Fitting a nanobody to a TIGR01244 family phosphatase

How does a protein grip a surface where small, greasy alanines lie among long, charged side chains? Nonpolar patches ask to be covered, yet burying a charge or a backbone amide without a partner costs energy. That is the problem posed by this site, two helical stretches and a strand on a TIGR01244 family phosphatase from Hyphomicrobiales. Our binder is a nanobody of 126 residues. Every structure and every change in binding discussed here comes from computation, and none has been observed in an experiment.

The target sequence, possibly one domain of the protein: MFFFRGSKPSIRKIDDRCSISGQIGVDDVKAIAEAGFKAIVCSRPDNEQSGQPAFADIAREARKHGLAAAHIPVSGFLTQSQAMRFRETMDAVDGPVLVYCLSGARAASLYSTYRK

The starting nanobody: QVQLVESGGGLVQAGDSLRLSCAASGRSSRPFDMAWFRQAPGKEREFVAAIRLSSGSTYYADSVRGRFTISKDNAKNTVNLRMNSLKSEDTAIYYCAANRTYTDDSPYNPDLYDYWGQGTQVTVSS

Computed backbone of the complex, before any changes:
């Protein structure tokens, strides 16, 4: 556990290209960048819960730290459009990507559309 | 990061064609979209055209639709703007722009673009 202590979200590495987590906050972005991630992908729709950090705020902070950011919200089963957008994102990024949602489950499903 | 270099500007006469090119370089993150904006003296910067690099989907301002064509060269990481039937109103500095934030929003908003070229002057005389 090199990012967070206590109640902070856990990051689970899938492979060299992808790690998965639950919801992150704006204050987590600096540590994510320092750990070597090159992009953050949010698979969670905005406004699912009161107090949820908006993707725009995460993306703004990501830009300050040189990270790419993508919003590919998933609220039901995955669509071909979502899988295509995810592939576009992964193909544009050289290095490890953090993909998050509320718990990590949707993020993991989204990554499975990219894996060969 | 991403560096953008424009080329192909110049002085032409109304009715002429001109081709602008924008080369993108950088290794850690490549742009999702590339776009052209323009700014005439005393006016706000306005959207001209954009392309989503992976899909090739294109977007145009109404003022240039049917006259301008944006295209990409995947092998060279370049984006071109072919400008046909040029008018004096097309006189402006043309800027290449790129983004690293990918959303469902339309690519016409300049606030979505993190990287900008230096600009190339296009002047259309009557």
């Amino acid at each position: 556990m090199f990012f967070f202590r206590g109640s902070k979200p856990s990051i689970r590495k899938i492979d060299d290209r992808c790690s998965i987590s639950g919801q992150i906050g704006v204050d987590d972005v600096k540590a994510i960048a320092e750990a070597g991630f090159k992009a953050i992908v949010c698979s969670r729709p905005d406004n699912e819960q009161s107090g949820q950090p908006a993707f725009a705020d995460i993306a703004r902070e990501a830009r300050k730290h040189g990270l790419a950011a993508a919003h590919i919200p998933v609220s039901g089963f995955l669509t071909q459009s979502q899988a295509m957008r995810f592939r576009e994102t992964m193909d544009a990024v050289d290095g490890p990507v953090l993909v998050y949602c509320l718990s990590g489950a949707r993020a993991a499903s989204l990554y499975s559309t990219y894996r060969k | 990061q991403v560096q953008l270099v424009e080329s192909g500007g110049g002085l032409v006469q109304a009715g002429d064609s001109l081709r602008l090119s924008c080369a993108a370089s950088g290794r850690s993150s490549r742009p999702f979209d590339m776009a052209w904006f323009r700014q005439a003296p005393g006016k706000e910067r306005e959207f001209v055209a954009a392309i989503r690099l992976s899909s090739g989907s294109t977007y145009y301002a109404d003022s240039v639709r049917g006259r301008f064509t944006i295209s990409k060269d995947n092998a060279k990481n370049t984006v071109n703007l072919r400008m046909n039937s040029l008018k004096s109103e097309d006189t402006a500095i043309y800027y290449c722009a790129a983004n690293r934030t990918y959303t469902d929003d339309s690519p016409y908003n300049p606030d979505l673009y993190d990287y900008w070229g230096q600009g190339t002057q296009v002047t259309v005389s009557s």

Residues are numbered sequentially along each chain, without an antibody numbering scheme. At the start, the binder's CDR3 loop pairs its backbone with the target's strand at Ala69 and His71, while its Asp104 and Asp114 form salt bridges with target Arg85 and Arg63. CDR2 meets target Glu88, and CDR1 lies near target Ala92. Each step mutates the running best and is judged against it.

1. Would you expect T101I to destabilise the complex? No, the complex is predicted to be much more stable. In CDR3, the binder's Thr101 rests against target Phe55, whereas isoleucine packs against target Arg63 and Ala69. Binder Asp111 also gains a backbone hydrogen bond to Arg63, though binder Asp114 stops packing against that arginine. An alanine and the hydrocarbon stem of an arginine plausibly suit a wholly nonpolar neighbour better than one carrying a hydroxyl. T101I is carried forward.

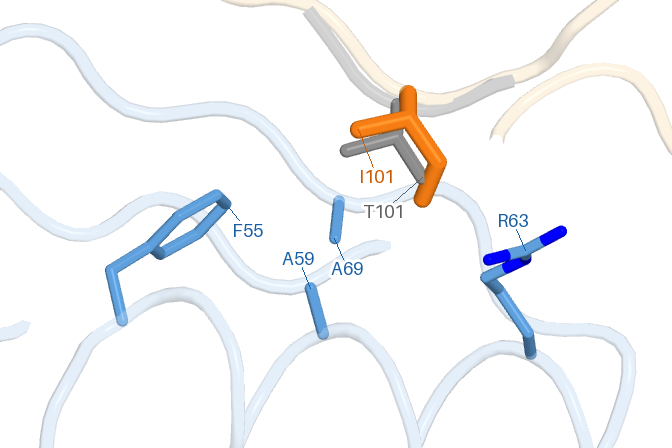
T101I beside target Phe55, Ala59, Arg63 and Ala69, with the old side chain in gray, the new one in orange and the target's residues in blue. Each close-up shows one of several predicted models, with close polar atoms joined by dashes; only those that persist from model to model count as bonds in the text.

2. Is binding better after S54T+I101T, or not? It is predicted to be far worse. In CDR2, binder Thr54 keeps the serine's contact with target Glu88 and adds target Ala92. Binder position 101, however, gives up target Arg63 and Ala69 for Phe55. The bond from binder Asp111 to Arg63 disappears, as does the packing of binder Arg30 on Ala92. Undoing the first step probably explains much of the loss, but S54T cannot be judged separately. Neither mutation is kept.

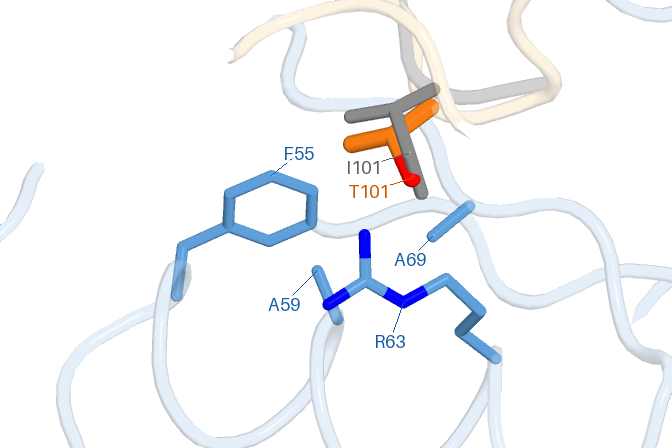
I101T with target Phe55, Ala59, Arg63 and Ala69.

3. Might you tell me whether S54V+N99G makes this a weaker binder? Not weaker; the prediction is stronger, in fact. Where binder Ser54 packs only against target Glu88, valine also reaches Asp91 and Ala92 along the same helix. Binder position 99, in CDR3, has no lasting target contact as either asparagine or glycine. Elsewhere, binder Arg52 and Tyr102 gain packing against Glu88, and Tyr102 against target Thr89, while CDR1 loses contacts with target Ala92 and Asp94. Valine may cover the helix better, or glycine may let CDR3 settle differently, so the credit belongs to the pair. Both are carried forward.

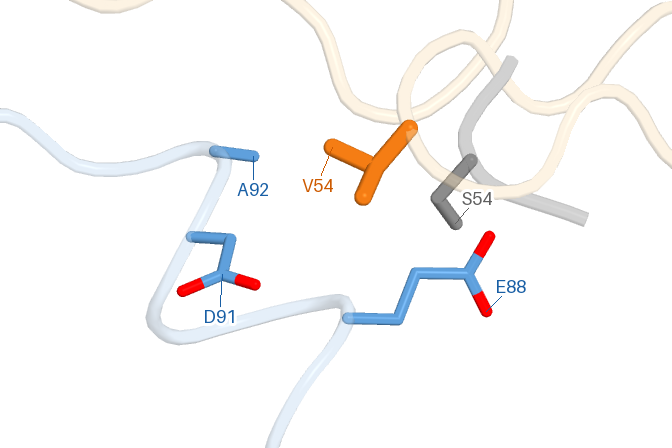
S54V with target Glu88, Asp91 and Ala92.

4. Is the Y102I+D114S variant going to bind the target worse? Yes, far worse by prediction, and its pose is too uncertain for new contacts to be read. We can still ask what these CDR3 mutations remove. Binder Tyr102 pairs its backbone with target Ala69 and His71, packs against Ala70, Arg85, Glu88 and Thr89, and hydrogen-bonds to Glu88. Binder Asp114 supplies the salt bridge to target Arg63. Isoleucine lacks the ring and hydroxyl, and serine lacks the charge, so either could be responsible. The running best stands.

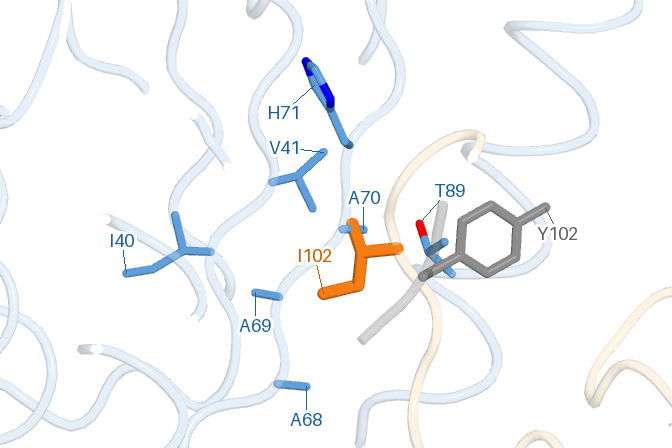
Y102I, with the variant laid onto the earlier design's pose, near target Ala69, Ala70, His71 and Thr89.

5. Is the R30G variant predicted to bind more strongly? Yes, it appears to. In CDR1, binder Arg30 hydrogen-bonds to the backbone of target Asp91, while glycine only grazes target Ala68, Ala92 and Val93. Binder Arg100 gains packing against target Gly66. These contacts hardly explain the improvement. Perhaps holding a long, flexible arginine in place costs more than its bond repays, or glycine lets the loop relax. R30G is carried forward.

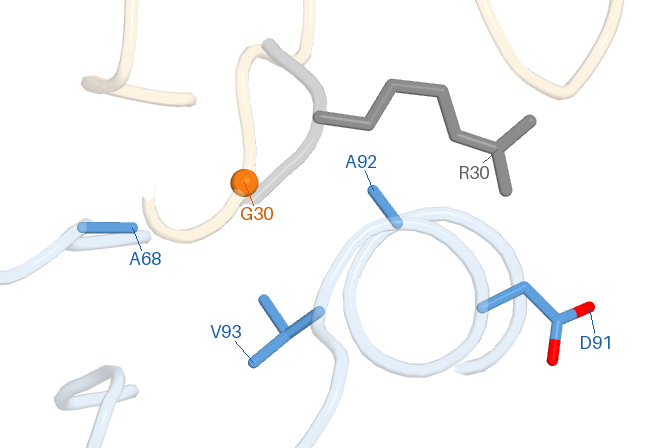
R30G with target Ala68, Asp91, Ala92 and Val93.

6. Does the D114N variant retain, exceed or fall short of the running best's binding? It is predicted to fall far short, with no reliable pose to inspect. Asparagine is nearly the same shape as the binder's Asp114, but it is neutral and cannot form the salt bridge with target Arg63. So large a response to so small a change suggests that the charge matters. Asp114 stays.

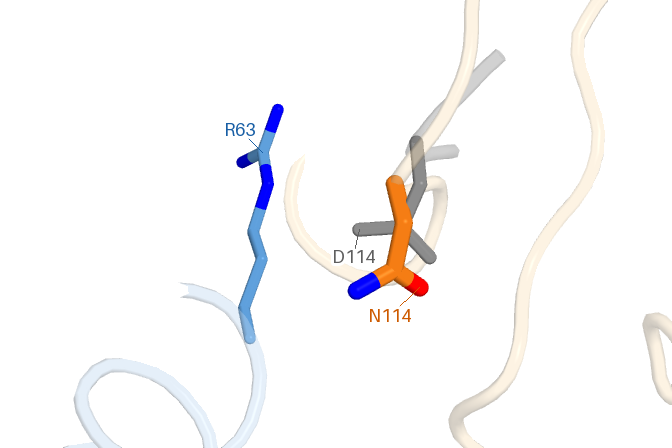
D114N beside target Arg63.

7. Would you expect I101L to destabilise the complex? Yes, it is likely destabilised. In the running best, binder Ile101 packs against target Phe55, Arg63 and Ala69. Leucine keeps Phe55 and Ala69 but misses Arg63, and binder Thr103 loses its own contact with Phe55. The two side chains are isomers, with leucine branching one carbon farther from the backbone, so shape seems to count here along with greasiness. Ile101 stays.

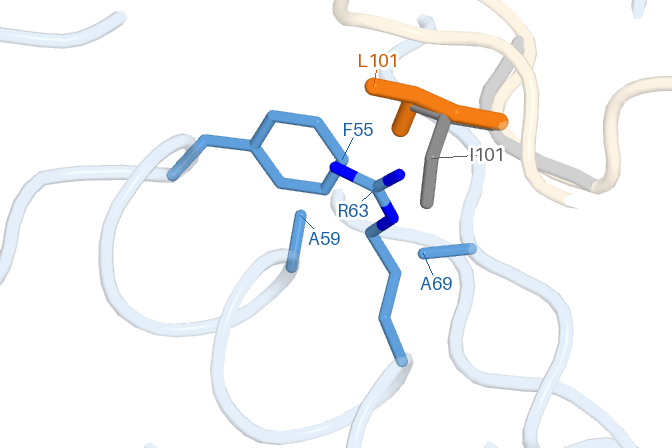
I101L with target Phe55, Ala59, Arg63 and Ala69.

8. Does L112I improve binding, or not? It does not: computed binding is far worse, and the binder's placement becomes uncertain. Binder Leu112, in CDR3, only brushes target Arg63, so its direct contact offers little explanation. It does sit among binder residues 111, 113 and 114, which all engage that arginine. Branching next to the backbone might disturb this turn, though that is conjecture. We keep Leu112.

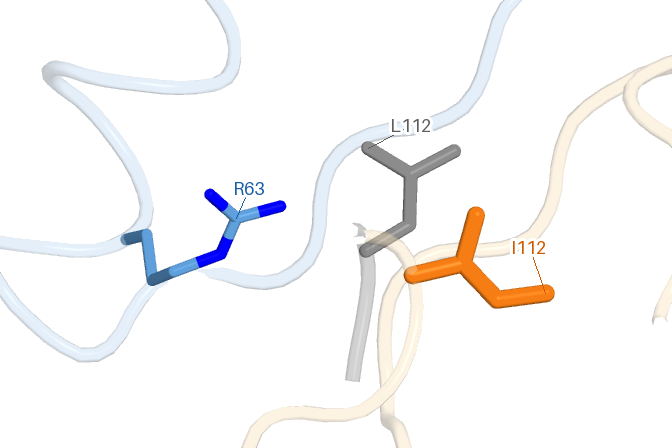
L112I near target Arg63.

9. What about I101E: does it make a weaker binder? Yes, a much weaker one is predicted, and no pose emerges that we can trust. You might imagine glutamate pairing with target Arg63. But binder Ile101 also lies against target Phe55 and Ala69, and a carboxylate there would probably shed water without adequate compensation. That fits the poorer showing of polar threonine at this position. The mutation is dropped.

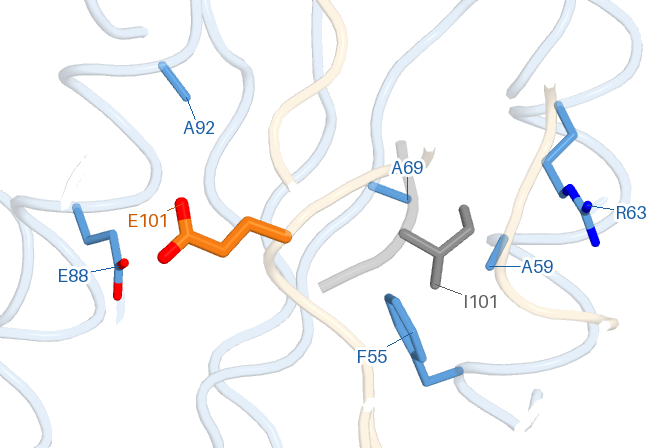
I101E, with the variant laid onto the earlier design's pose, shown with target Phe55, Ala59, Arg63 and Ala69.

10. Will the D114Y variant bind worse? Yes, the prediction is worse. Binder Tyr114 exchanges the salt bridge for packing against target Arg63 and a hydrogen bond to the backbone of target Leu67. Meanwhile, binder Arg100, Ile101 and Thr103 lose their packing against target Gly66, Arg63 and Phe55, respectively. The ring's new contacts may soften the loss relative to asparagine, but they apparently cannot replace the charge pair. Asp114 remains.

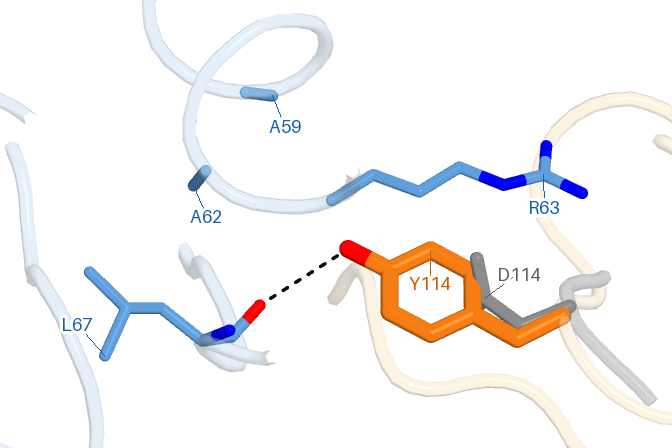
D114Y with target Ala59, Ala62, Arg63 and Leu67.

11. Is the S55I variant expected to bind more strongly? No, it appears to bind far more weakly. The binder's Ser55, in CDR2, hydrogen-bonds to target Glu88 through both its backbone and its side chain. Isoleucine merely packs against the glutamate, and both bonds are gone. A carboxylate that loses its donors and gains a hydrocarbon neighbour is probably poorly served. Ser55 stays.

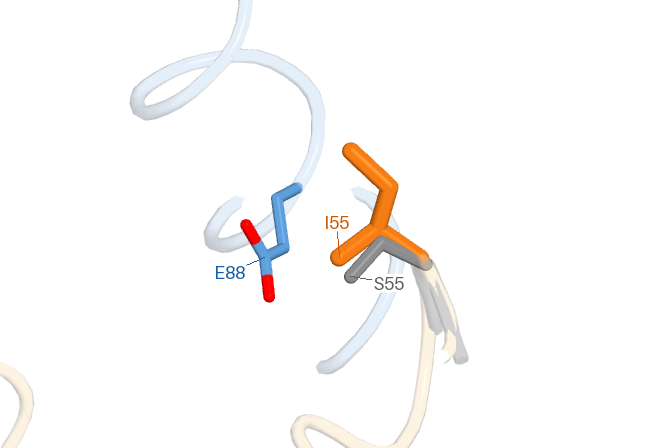
S55I beside target Glu88.

12. Does Y102M+D111Q match, surpass or fall below the running best? Its predicted binding falls below. Binder Met102 preserves the backbone pairing with target Ala69 and His71 and the packing on Ala70 and Arg85, but loses the tyrosine's contacts with Glu88 and Thr89. Binder Gln111 keeps the aspartate's backbone bond to target Arg63. Elsewhere, binder Ser55 trades its backbone bond to Glu88 for packing, and binder Arg52 comes close to the like charge of target Arg85. The contacts point toward the missing tyrosine, although neither mutation is tested alone. Both are dropped.

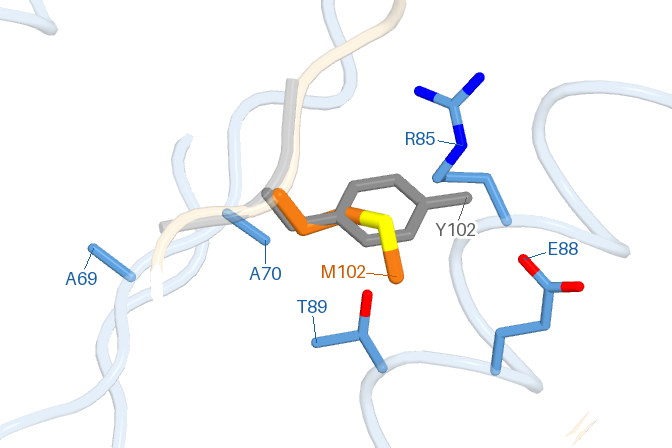
Y102M with target Ala69, Ala70, Arg85, Glu88 and Thr89.

13. Would you expect D111E to destabilise the complex? No, its stability likely stays about the same. Binder position 111 bonds to target Arg63 through its backbone, and glutamate does so just as aspartate and glutamine do. An extra methylene presumably matters little when the main chain makes the contact. With nothing gained, Asp111 stays.

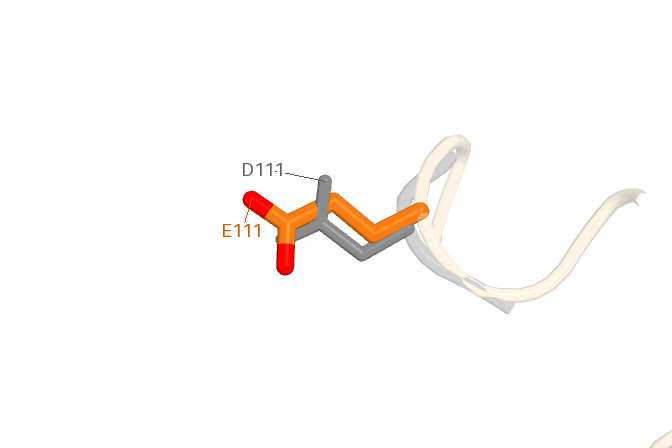
D111E, with no target residue close enough to be drawn.

14. Is binding better after S55P, or not? It is far worse in the prediction. Proline has neither the hydroxyl nor the backbone NH of binder Ser55, and it scarcely reaches target Glu88. Binder Arg52 and Tyr102 also stop packing against Glu88, and binder Val54 loses target Asp91. Together with the isoleucine result, this suggests that the serine's hydrogen bonds hold this part of the interface in place. We keep Ser55.

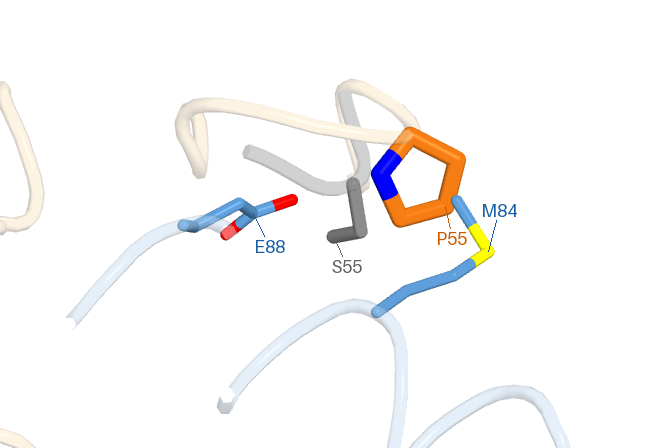
S55P, with the old binder laid onto the new pose, near target Met84 and Glu88.

15. Can you tell me whether S29A weakens the binder? It does not; predicted binding is roughly equivalent. In CDR1, binder Ser29 packs against target Lys38 and hydrogen-bonds to its backbone. Alanine keeps the packing and loses the bond, while binder Arg100 gains one to the backbone of target Leu67. Either the changes offset each other or the serine's bond is worth little. The running best is unchanged.

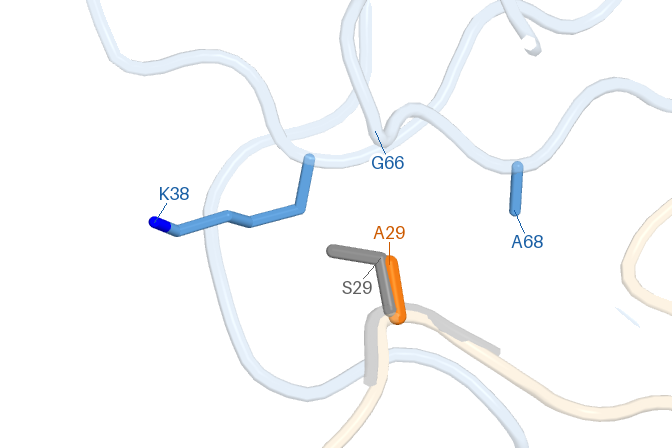
S29A with target Lys38, Gly66 and Ala68.

16. Is the I101V variant going to bind worse? No, it is predicted to bind about equally. Binder Val101 loses the isoleucine's contact with target Ala69 but still packs against Phe55 and Arg63. Like isoleucine, it is both nonpolar and branched next to the backbone, a combination that threonine, leucine and glutamate all lack. That seems to be what this position needs. Ile101 is retained.

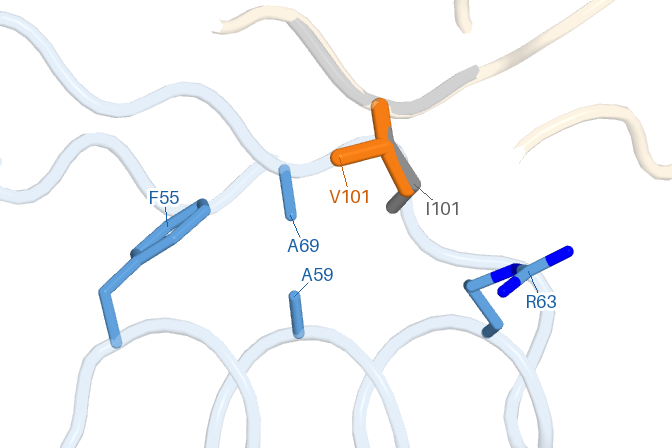
I101V with target Phe55, Ala59, Arg63 and Ala69.

The best design overall carries R30G+S54V+N99G+T101I. It is predicted to bind far better than the starting nanobody, and its interface is modelled with confidence.

Its sequence: QVQLVESGGGLVQAGDSLRLSCAASGRSSGPFDMAWFRQAPGKEREFVAAIRLVSGSTYYADSVRGRFTISKDNAKNTVNLRMNSLKSEDTAIYYCAAGRIYTDDSPYNPDLYDYWGQGTQVTVSS

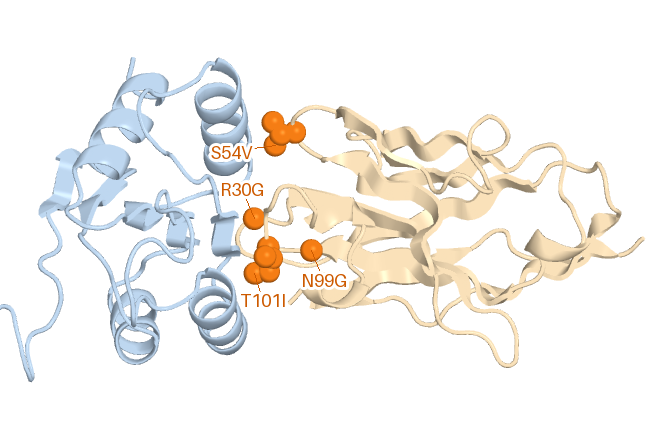
The whole final complex, with the target in pale blue, the binder in pale orange and the side chains that differ from the start as orange spheres.

So what does this target want? The predictions favor a CDR3 whose backbone pairs with target Ala69 and His71, with isoleucine or valine at binder position 101 against target Phe55 and Arg63. They favor aspartate at binder 114 to meet the charge of Arg63, and serine at binder 55 to donate hydrogen bonds to target Glu88. Binder Tyr102, bridging strand and helix, also looks worth keeping, though it is only ever changed alongside another residue. The salt bridge from binder Asp104 to target Arg85 persists but goes untested.

At the binder's other positions, the predictions prefer glycine to arginine at 30, support Val54 and Gly99 as a pair, and tolerate alanine at 29 and glutamate at 111. They warn against a polar side chain or leucine at 101, a neutral one at 114, isoleucine or proline at 55, and isoleucine in place of Leu112.